Side-chain edits in a minibinder against an Odoribacter sigma-24 subunit

A tyrosine surrounded by leucines and an isoleucine stands out near the C-terminus of the target, an ECF-subfamily sigma-24 subunit of RNA polymerase from Odoribacter. The binder was a 64-residue, two-helix protein. Nothing was assayed, and all structures and effects on binding were computed.

Target sequence: MLLNNKRFELFFNTYYEPVYLFSLKYVREEPVAQDIAQNVFVRLYEKRENFYAIEKAKSFAYTTAHNLCLNHLRHSQIAQKYISQREEEEEQNCLHEITYQETLRLLSFAISQLPPQTREIIQLGLEGNNNTEIADLLHISVNTVKSMKKSAYRRLREILGKEYTLLILKLLGW

Starting binder: MSRIQRLLRRAIRFFEFFFSEIDRRSRRNGNDDDSDRVAQILLYILQYIMVLLMIYMMEEQDDD

Here is the predicted structure of the unmutated complex.
């Protein structure tokens, strides 16, 4: 049994927002997309003992979200004529968006694992501050900012390498 | 960030085309579970490469 309560909570925290954004792209109404995402995870929780691989649970989540979105569109005046013709295009767009959101979440996770000052330096840089501006804001030398950034990038590569290695090992049955 | 997002989307679209080809070959061989695992492993490898490129771009912006 892959998804015990603790693993389900981690899966939910990881994939709820991507599933919500995926659903929102279809239905274009936030309350509907929230309802669909919640329904997906209720169904996934109810079936959690049936999943022996995380990729199967992920596939179930997005397939279920897609079907619920189609049911919503089928009951609206947004024309039924687009459903089958767009299904292949929407499938490729859905996988693209899902993969993109997974990548962003993993990068955000890696940043969150940095020591607090190192994380703050990276976040200030992402907000557009150069090394001199960061040094002034934090009351440290520019050389310290550069050194901490170098350490941060090395640590990010280590964290992400570990995360992707674990994902691949799980696929291999390890 | 917008440039990085566009790069990721292009790479993912190329990956999805490649996975479609792998899936087509797997159906011909009748071994769907192994093909699905190989395709997902390749997807994770591409995602890792794309994240490393994102980190590289952040590093490049910091160099004077």
């Amino acid at each position: 049994m892959l998804l015990n309560n603790k693993r389900f909570e981690l899966f939910f925290n990881t994939y709820y927002e991507p599933v919500y954004l995926f659903s929102l792209k279809y239905v274009r109404e936030e309350p509907v997309a929230q309802d669909i995402a919640q329904n997906v995870f209720v169904r996934l929780y109810e079936k959690r003992e049936n999943f022996y691989a995380i990729e199967k649970a992920k596939s179930f989540a997005y397939t279920t979200a897609h079907n619920l979105c189609l049911n919503h569109l089928r009951h609206s005046q947004i024309a039924q004529k687009y459903i089958s013709q767009r299904e292949e295009e929407e499938e490729q767009n859905c996988l693209h968006e899902i993969t993109y959101q997974e990548t962003l979440r993993l990068l955000s996770f890696a940043i969150s694992q940095l020591p607090p000052q190192t994380r703050e330096i990276i976040q200030l840089g992402l907000e557009g501050n150069n090394n001199t501006e960061i040094a002034d804001l934090l009351h440290i030398s520019v050389n310290t900012v550069k050194s901490m950034k170098k350490s941060a990038y090395r640590r990010l590569r280590e964290i992400l390498g570990k995360e992707y290695t674990l994902l691949i090992l799980k696929l291999l049955g390890w | 960030m917008s440039r990085i997002q566009r790069l990721l989307r292009r790479a993912i679209r190329f990956f999805e085309f490649f996975f479609s080809e792998i899936d087509r070959r797997s159906r011909r061989n009748g071994n769907d579970d192994d093909s699905d695992r190989v395709a997902q492993i390749l997807l994770y490898i591409l995602q890792y490469i794309m994240v490393l490129l994102m980190i590289y771009m952040m590093e490049e912006q910091d160099d004077d």

Each mutant was compared with the parent sequence, the best design up to that point. All edits were in the binder, and residues written in three-letter form belong to the target unless assigned to the binder.

The first mutant changed arginine 9 to asparagine in helix 1 and glutamine 47 to arginine in helix 2. Recognition of the target was predicted to continue unaltered. Neither the starting design nor the mutant could be placed reliably on the target, and the edits were dropped.

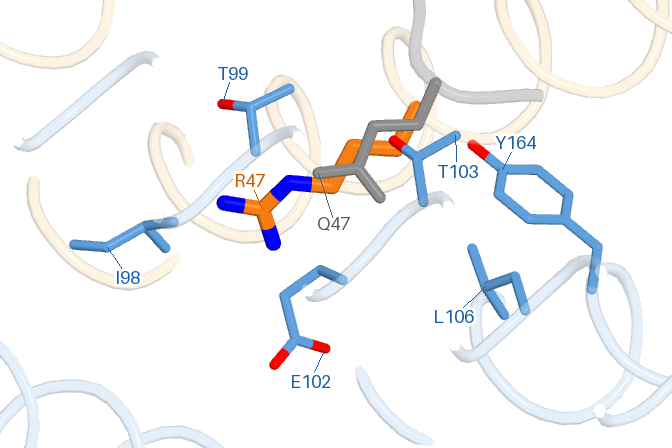
Glutamine 47 to arginine near Thr99, Glu102 and Tyr164, with the old side chain gray, the new one orange and target residues blue. Throughout, dashed lines are the polar contacts of just the one model drawn; the text goes by what most predictions agree on, which may be fewer bonds.

Changing serine 20 to aspartate, in helix 1, gave an interface likely equal to that of the parent sequence. The binding mode remained uncertain, so the added charge had no identifiable partner, and it was not kept.

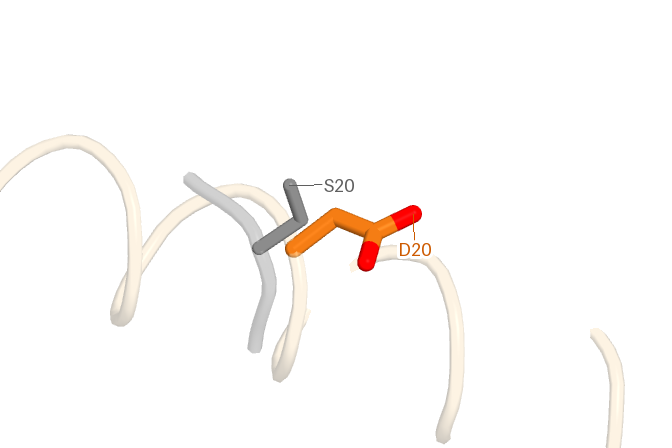
Serine 20 to aspartate, with the old binder laid onto the new pose and no target residue close enough to draw.

The edit of isoleucine 41 to valine, in helix 2, did not appreciably alter predicted affinity. Removing one carbon left the binder's placement unresolved, and isoleucine stayed.

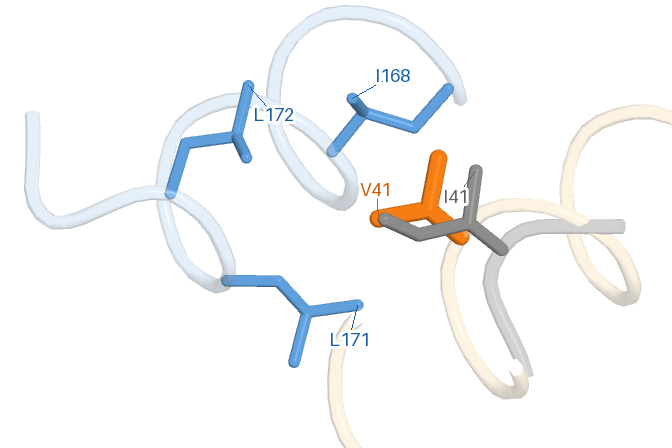
Isoleucine 41 to valine beside Ile168, Leu171 and Leu172.

Leucine 52 to glutamine with isoleucine 55 to tyrosine, both in helix 2, was a probable impairment. Both added polar groups to a hydrophobic stretch, but without a dependable pose neither could be blamed individually. The pair was discarded.

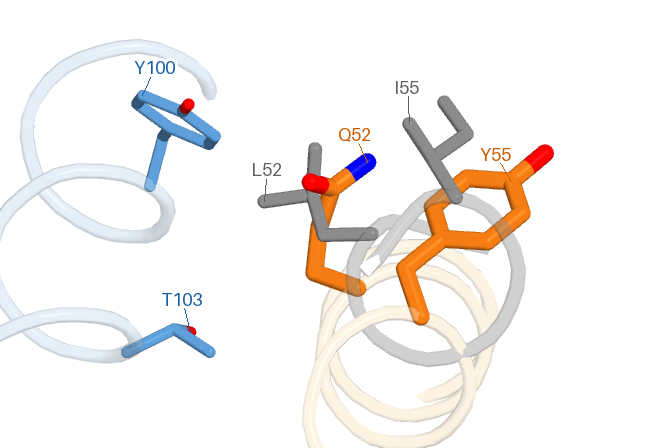
Leucine 52 to glutamine and isoleucine 55 to tyrosine, with Tyr100 and Thr103 drawn and the old binder laid onto the new pose.

With valine 51 to alanine, also in helix 2, the binder was predicted to hold the target far more firmly. A credible pose emerged, in which the alanine only grazed Thr103 and Leu160. Its contacts were so light that the gain probably came from removing bulk, since a branched valine may have kept the helix from seating. This mutant became the parent sequence.

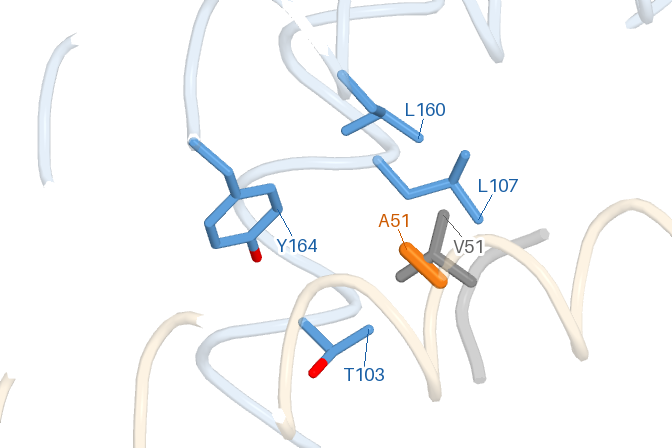
Valine 51 to alanine among Thr103, Leu107, Leu160 and Tyr164.

For serine 20 to aspartate combined with methionine 54 to valine, the computed result was a gain in binding. The serine had lacked a consistent partner, whereas the aspartate formed a hydrogen bond with His96. In helix 2, the methionine had lain across Tyr100, Thr103, Leu104 and Leu107, while the shorter valine met only Leu107. The binder shifted, bringing its Arg3 and Ile4 against Leu126 and lifting its Leu46 and Met50 off Thr99. Aspartate had been tried alone only before a pose emerged, so credit could not be divided. Both edits were carried forward.

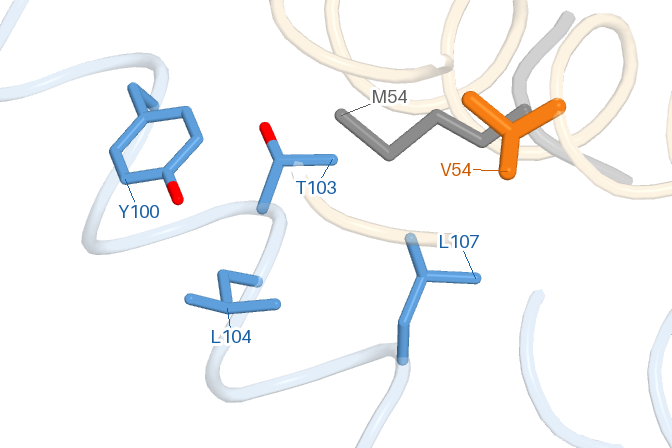
Methionine 54 to valine beside Tyr100, Thr103, Leu104 and Leu107.

When aspartate 23 was changed to serine, in helix 1, predicted recognition remained much the same. The aspartate had rested against Leu95, which the serine scarcely reached, suggesting that this contact mattered little. The edit was left out.

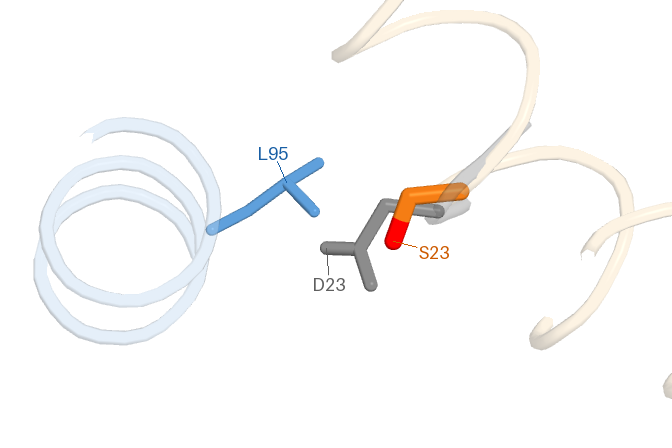
Aspartate 23 to serine beside Leu95.

Changing tyrosine 44 to tryptophan, in helix 2, gave an interface likely worse than that of the parent sequence. Both rings lay against Glu55, Tyr164, Leu167, Ile168 and Leu171, but only tyrosine formed a hydrogen bond with Glu55. Aromatic bulk apparently could not replace a well-placed hydroxyl, and tyrosine was retained.

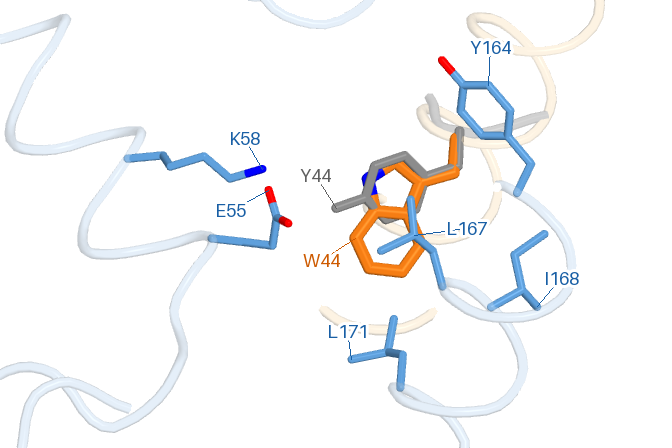
Tyrosine 44 to tryptophan among Glu55, Lys58, Tyr164, Leu167, Ile168 and Leu171.

The edit of glycine 30 to proline, in the loop between the helices, left predicted affinity essentially unchanged. Neither residue engaged the target consistently, and the stiffer backbone, offering no evident benefit, was not adopted.

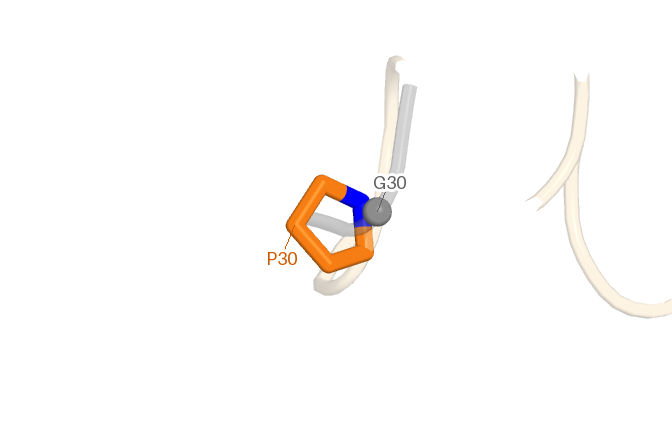
Glycine 30 to proline, with no target residue close enough to draw.

Arginine 24 to lysine, in helix 1, probably made no difference to binding. It preserved the positive charge at a position with no lasting target contact before or after, and the parent sequence stood.

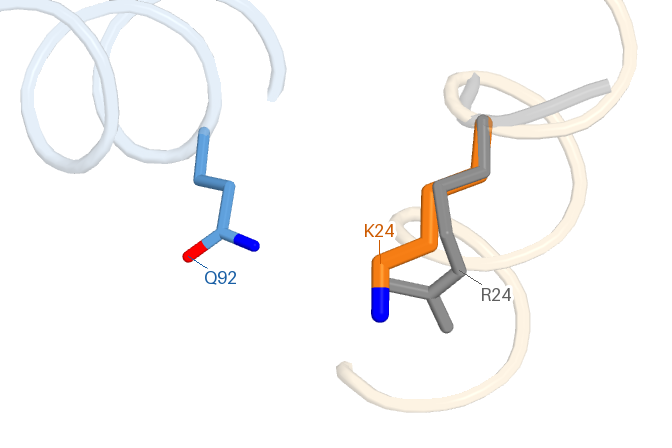
Arginine 24 to lysine near Gln92.

With tyrosine 44 to aspartate, the modelled binder held the target far less firmly. The aspartate formed a salt bridge with Lys58, but lost the hydrogen bond to Glu55 and kept only Leu167 of the ring's packing partners. The binder's Arg3 and Gln5 also lost their distant contacts. Tryptophan had preserved the packing and cost less, suggesting that both ring and hydroxyl mattered. The edit was rejected.

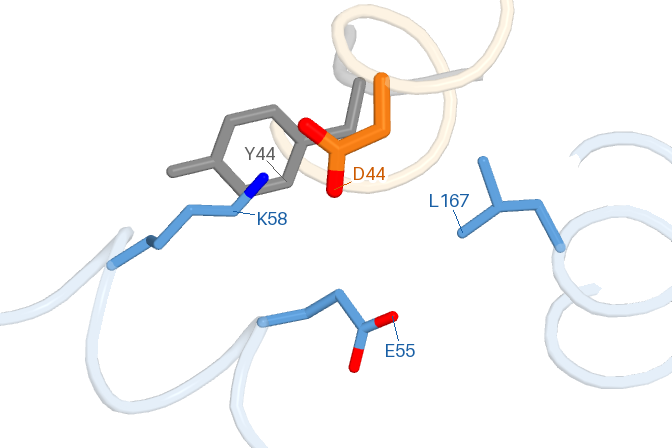
Tyrosine 44 to aspartate near Glu55, Lys58 and Leu167, with the old binder laid onto the new pose.

For arginine 37 to methionine, in helix 2, the computed result was parity with the parent sequence. Both side chains leaned on Leu171, which implied that a long aliphatic stem served with or without a charge. Arginine remained.

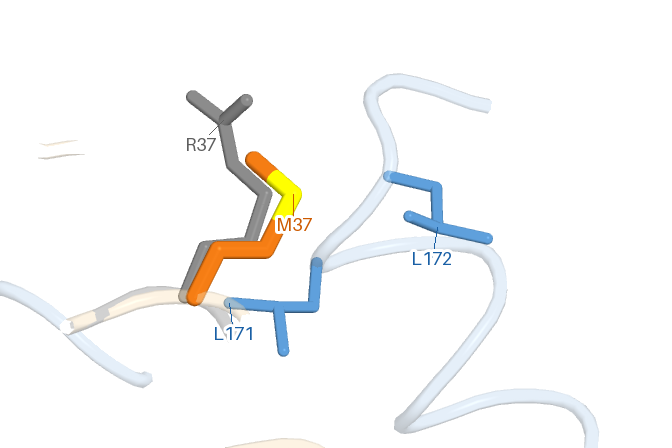
Arginine 37 to methionine beside Leu171 and Leu172.

When phenylalanine 19 was changed to isoleucine, in helix 1, predicted recognition improved. The ring had contacted Thr99, whereas isoleucine settled against Leu95 and His96. The binder's Ile12 now reached Thr99 and its Asp33 formed a salt bridge with Lys56, although its Glu16 lost contact with His96. The smaller hydrophobic side chain may have let the helix fit more snugly. This mutant became the parent sequence.

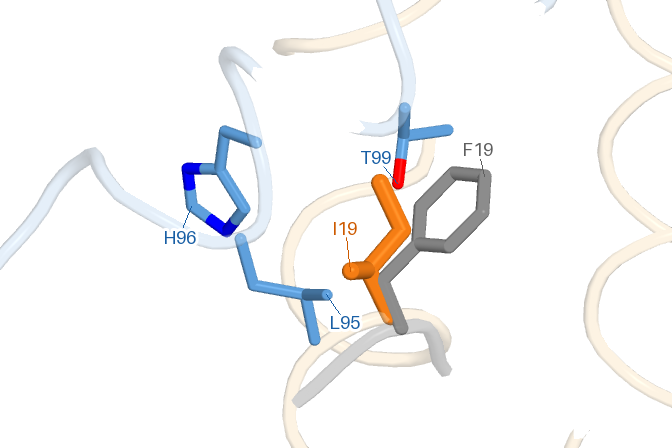
Phenylalanine 19 to isoleucine beside Leu95, His96 and Thr99.

Changing methionine 57 to arginine, in helix 2, gave an interface likely far worse than that of the parent sequence. Neither residue had a stable target partner, so direct contacts did not explain the loss. The binder moved, losing packing at its Arg3, Gln5 and Leu8 and bringing its Arg10 near the like-charged Arg157. Methionine, which may have supported the binder's own fold, was kept.

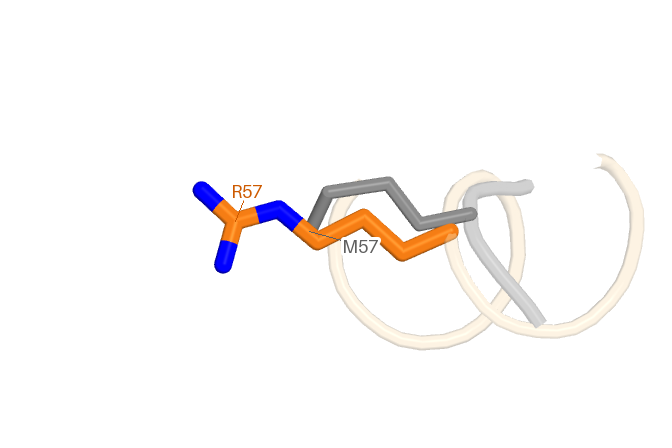
Methionine 57 to arginine, with no target residue close enough to draw.

The edits of tyrosine 48 to glycine and isoleucine 55 to lysine, both in helix 2, sharply decreased predicted affinity. The tyrosine had covered Leu160, Gly161 and Tyr164, and the isoleucine had nestled among Leu107, Tyr153, Leu156, Arg157 and Leu160. The mutant could no longer be placed reliably. Glycine removes packing and destabilises helices, while lysine brings charge to a largely hydrophobic pocket, so either could have been responsible. Both were discarded.

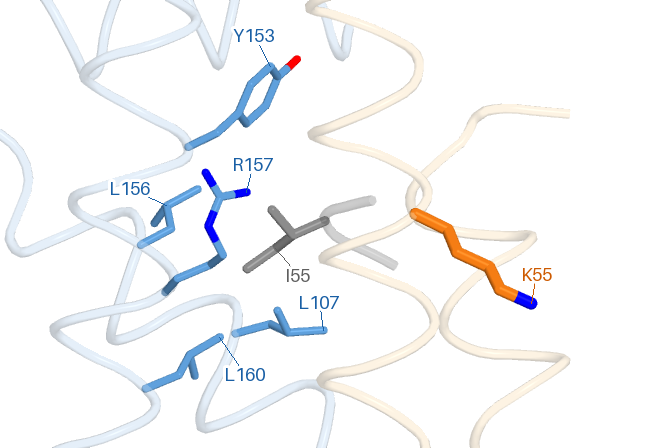
Isoleucine 55 to lysine among Leu107, Tyr153, Leu156, Arg157 and Leu160, with the mutant laid onto the earlier design's pose.

Arginine 9 to tryptophan was a probable impairment, and a large one. Despite lying near the like-charged Lys25, the arginine had formed a salt bridge with Glu97 and rested on Tyr100. Tryptophan found no regular partner, and the binder shifted, losing contacts at its Arg3, Gln5 and Leu8. Arginine thus seemed to anchor helix 1, a role that the earlier asparagine mutant, lacking a defined pose, could not have revealed. It was retained.

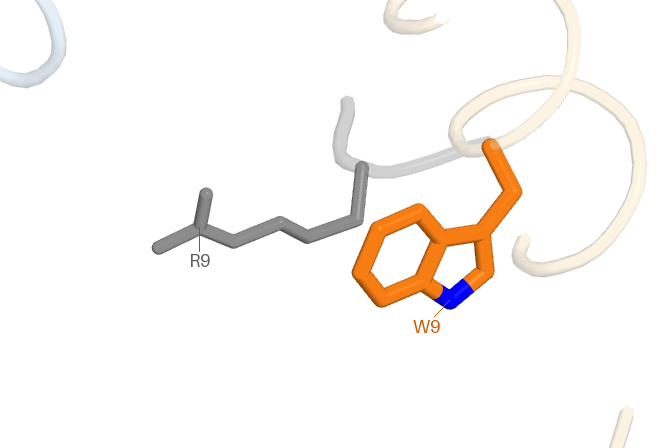
Arginine 9 to tryptophan, with the old binder laid onto the new pose and no target residue close enough to draw.

With aspartate 62 to tryptophan and aspartate 63 to leucine, at the end of helix 2, the binder was predicted to hold the target about as firmly. Position 62 gave up a salt bridge with Lys149 and a hydrogen bond with Tyr153 for packing against those residues, Gly125 and Leu126, plus a backbone hydrogen bond with Asn131. These changes may have cancelled out. Position 63 stayed clear of the target, and neither edit was adopted.

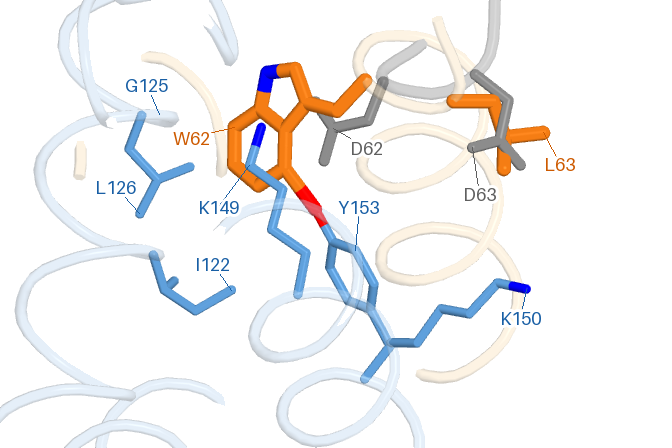
Aspartate 62 to tryptophan and aspartate 63 to leucine, with Gly125, Leu126, Lys149 and Tyr153 among the target residues drawn.

The best design overall combined phenylalanine 19 to isoleucine, serine 20 to aspartate, valine 51 to alanine and methionine 54 to valine. It had a confidently modelled interface and was predicted to bind far better than the starting design.

Final binder: MSRIQRLLRRAIRFFEFFIDEIDRRSRRNGNDDDSDRVAQILLYILQYIMALLVIYMMEEQDDD

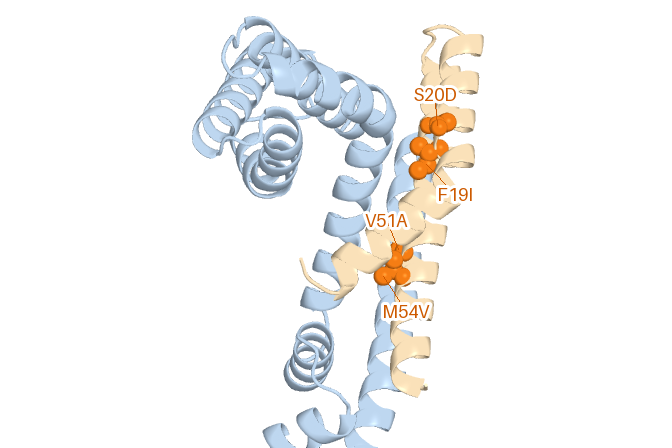
The final complex, with the target pale blue, the binder pale orange and side chains that differ from the start as orange spheres.

The predictions favored a binder that laid helix 2 along the target's hydrophobic surface from Tyr153 to Leu172. They favored tyrosine at binder position 44, for its ring and its hydrogen bond to Glu55, and a small residue at 51, facing Leu107 and Leu160. The binder's Tyr48 and Ile55 also packed there, though neither was tested alone. In helix 1, the preferred residues were arginine at 9, paired with Glu97, and a compact hydrophobe at 19, against Leu95 and His96. Aspartate at 20 and valine at 54 were supported only as a pair. The predictions argued against extra bulk at 51, tryptophan or aspartate at 44, tryptophan at 9 and arginine at 57, and, less certainly, against polar substitutions at 55. The edits tried at peripheral positions 23, 24, 30, 37, 62 and 63 offered no expected advantage.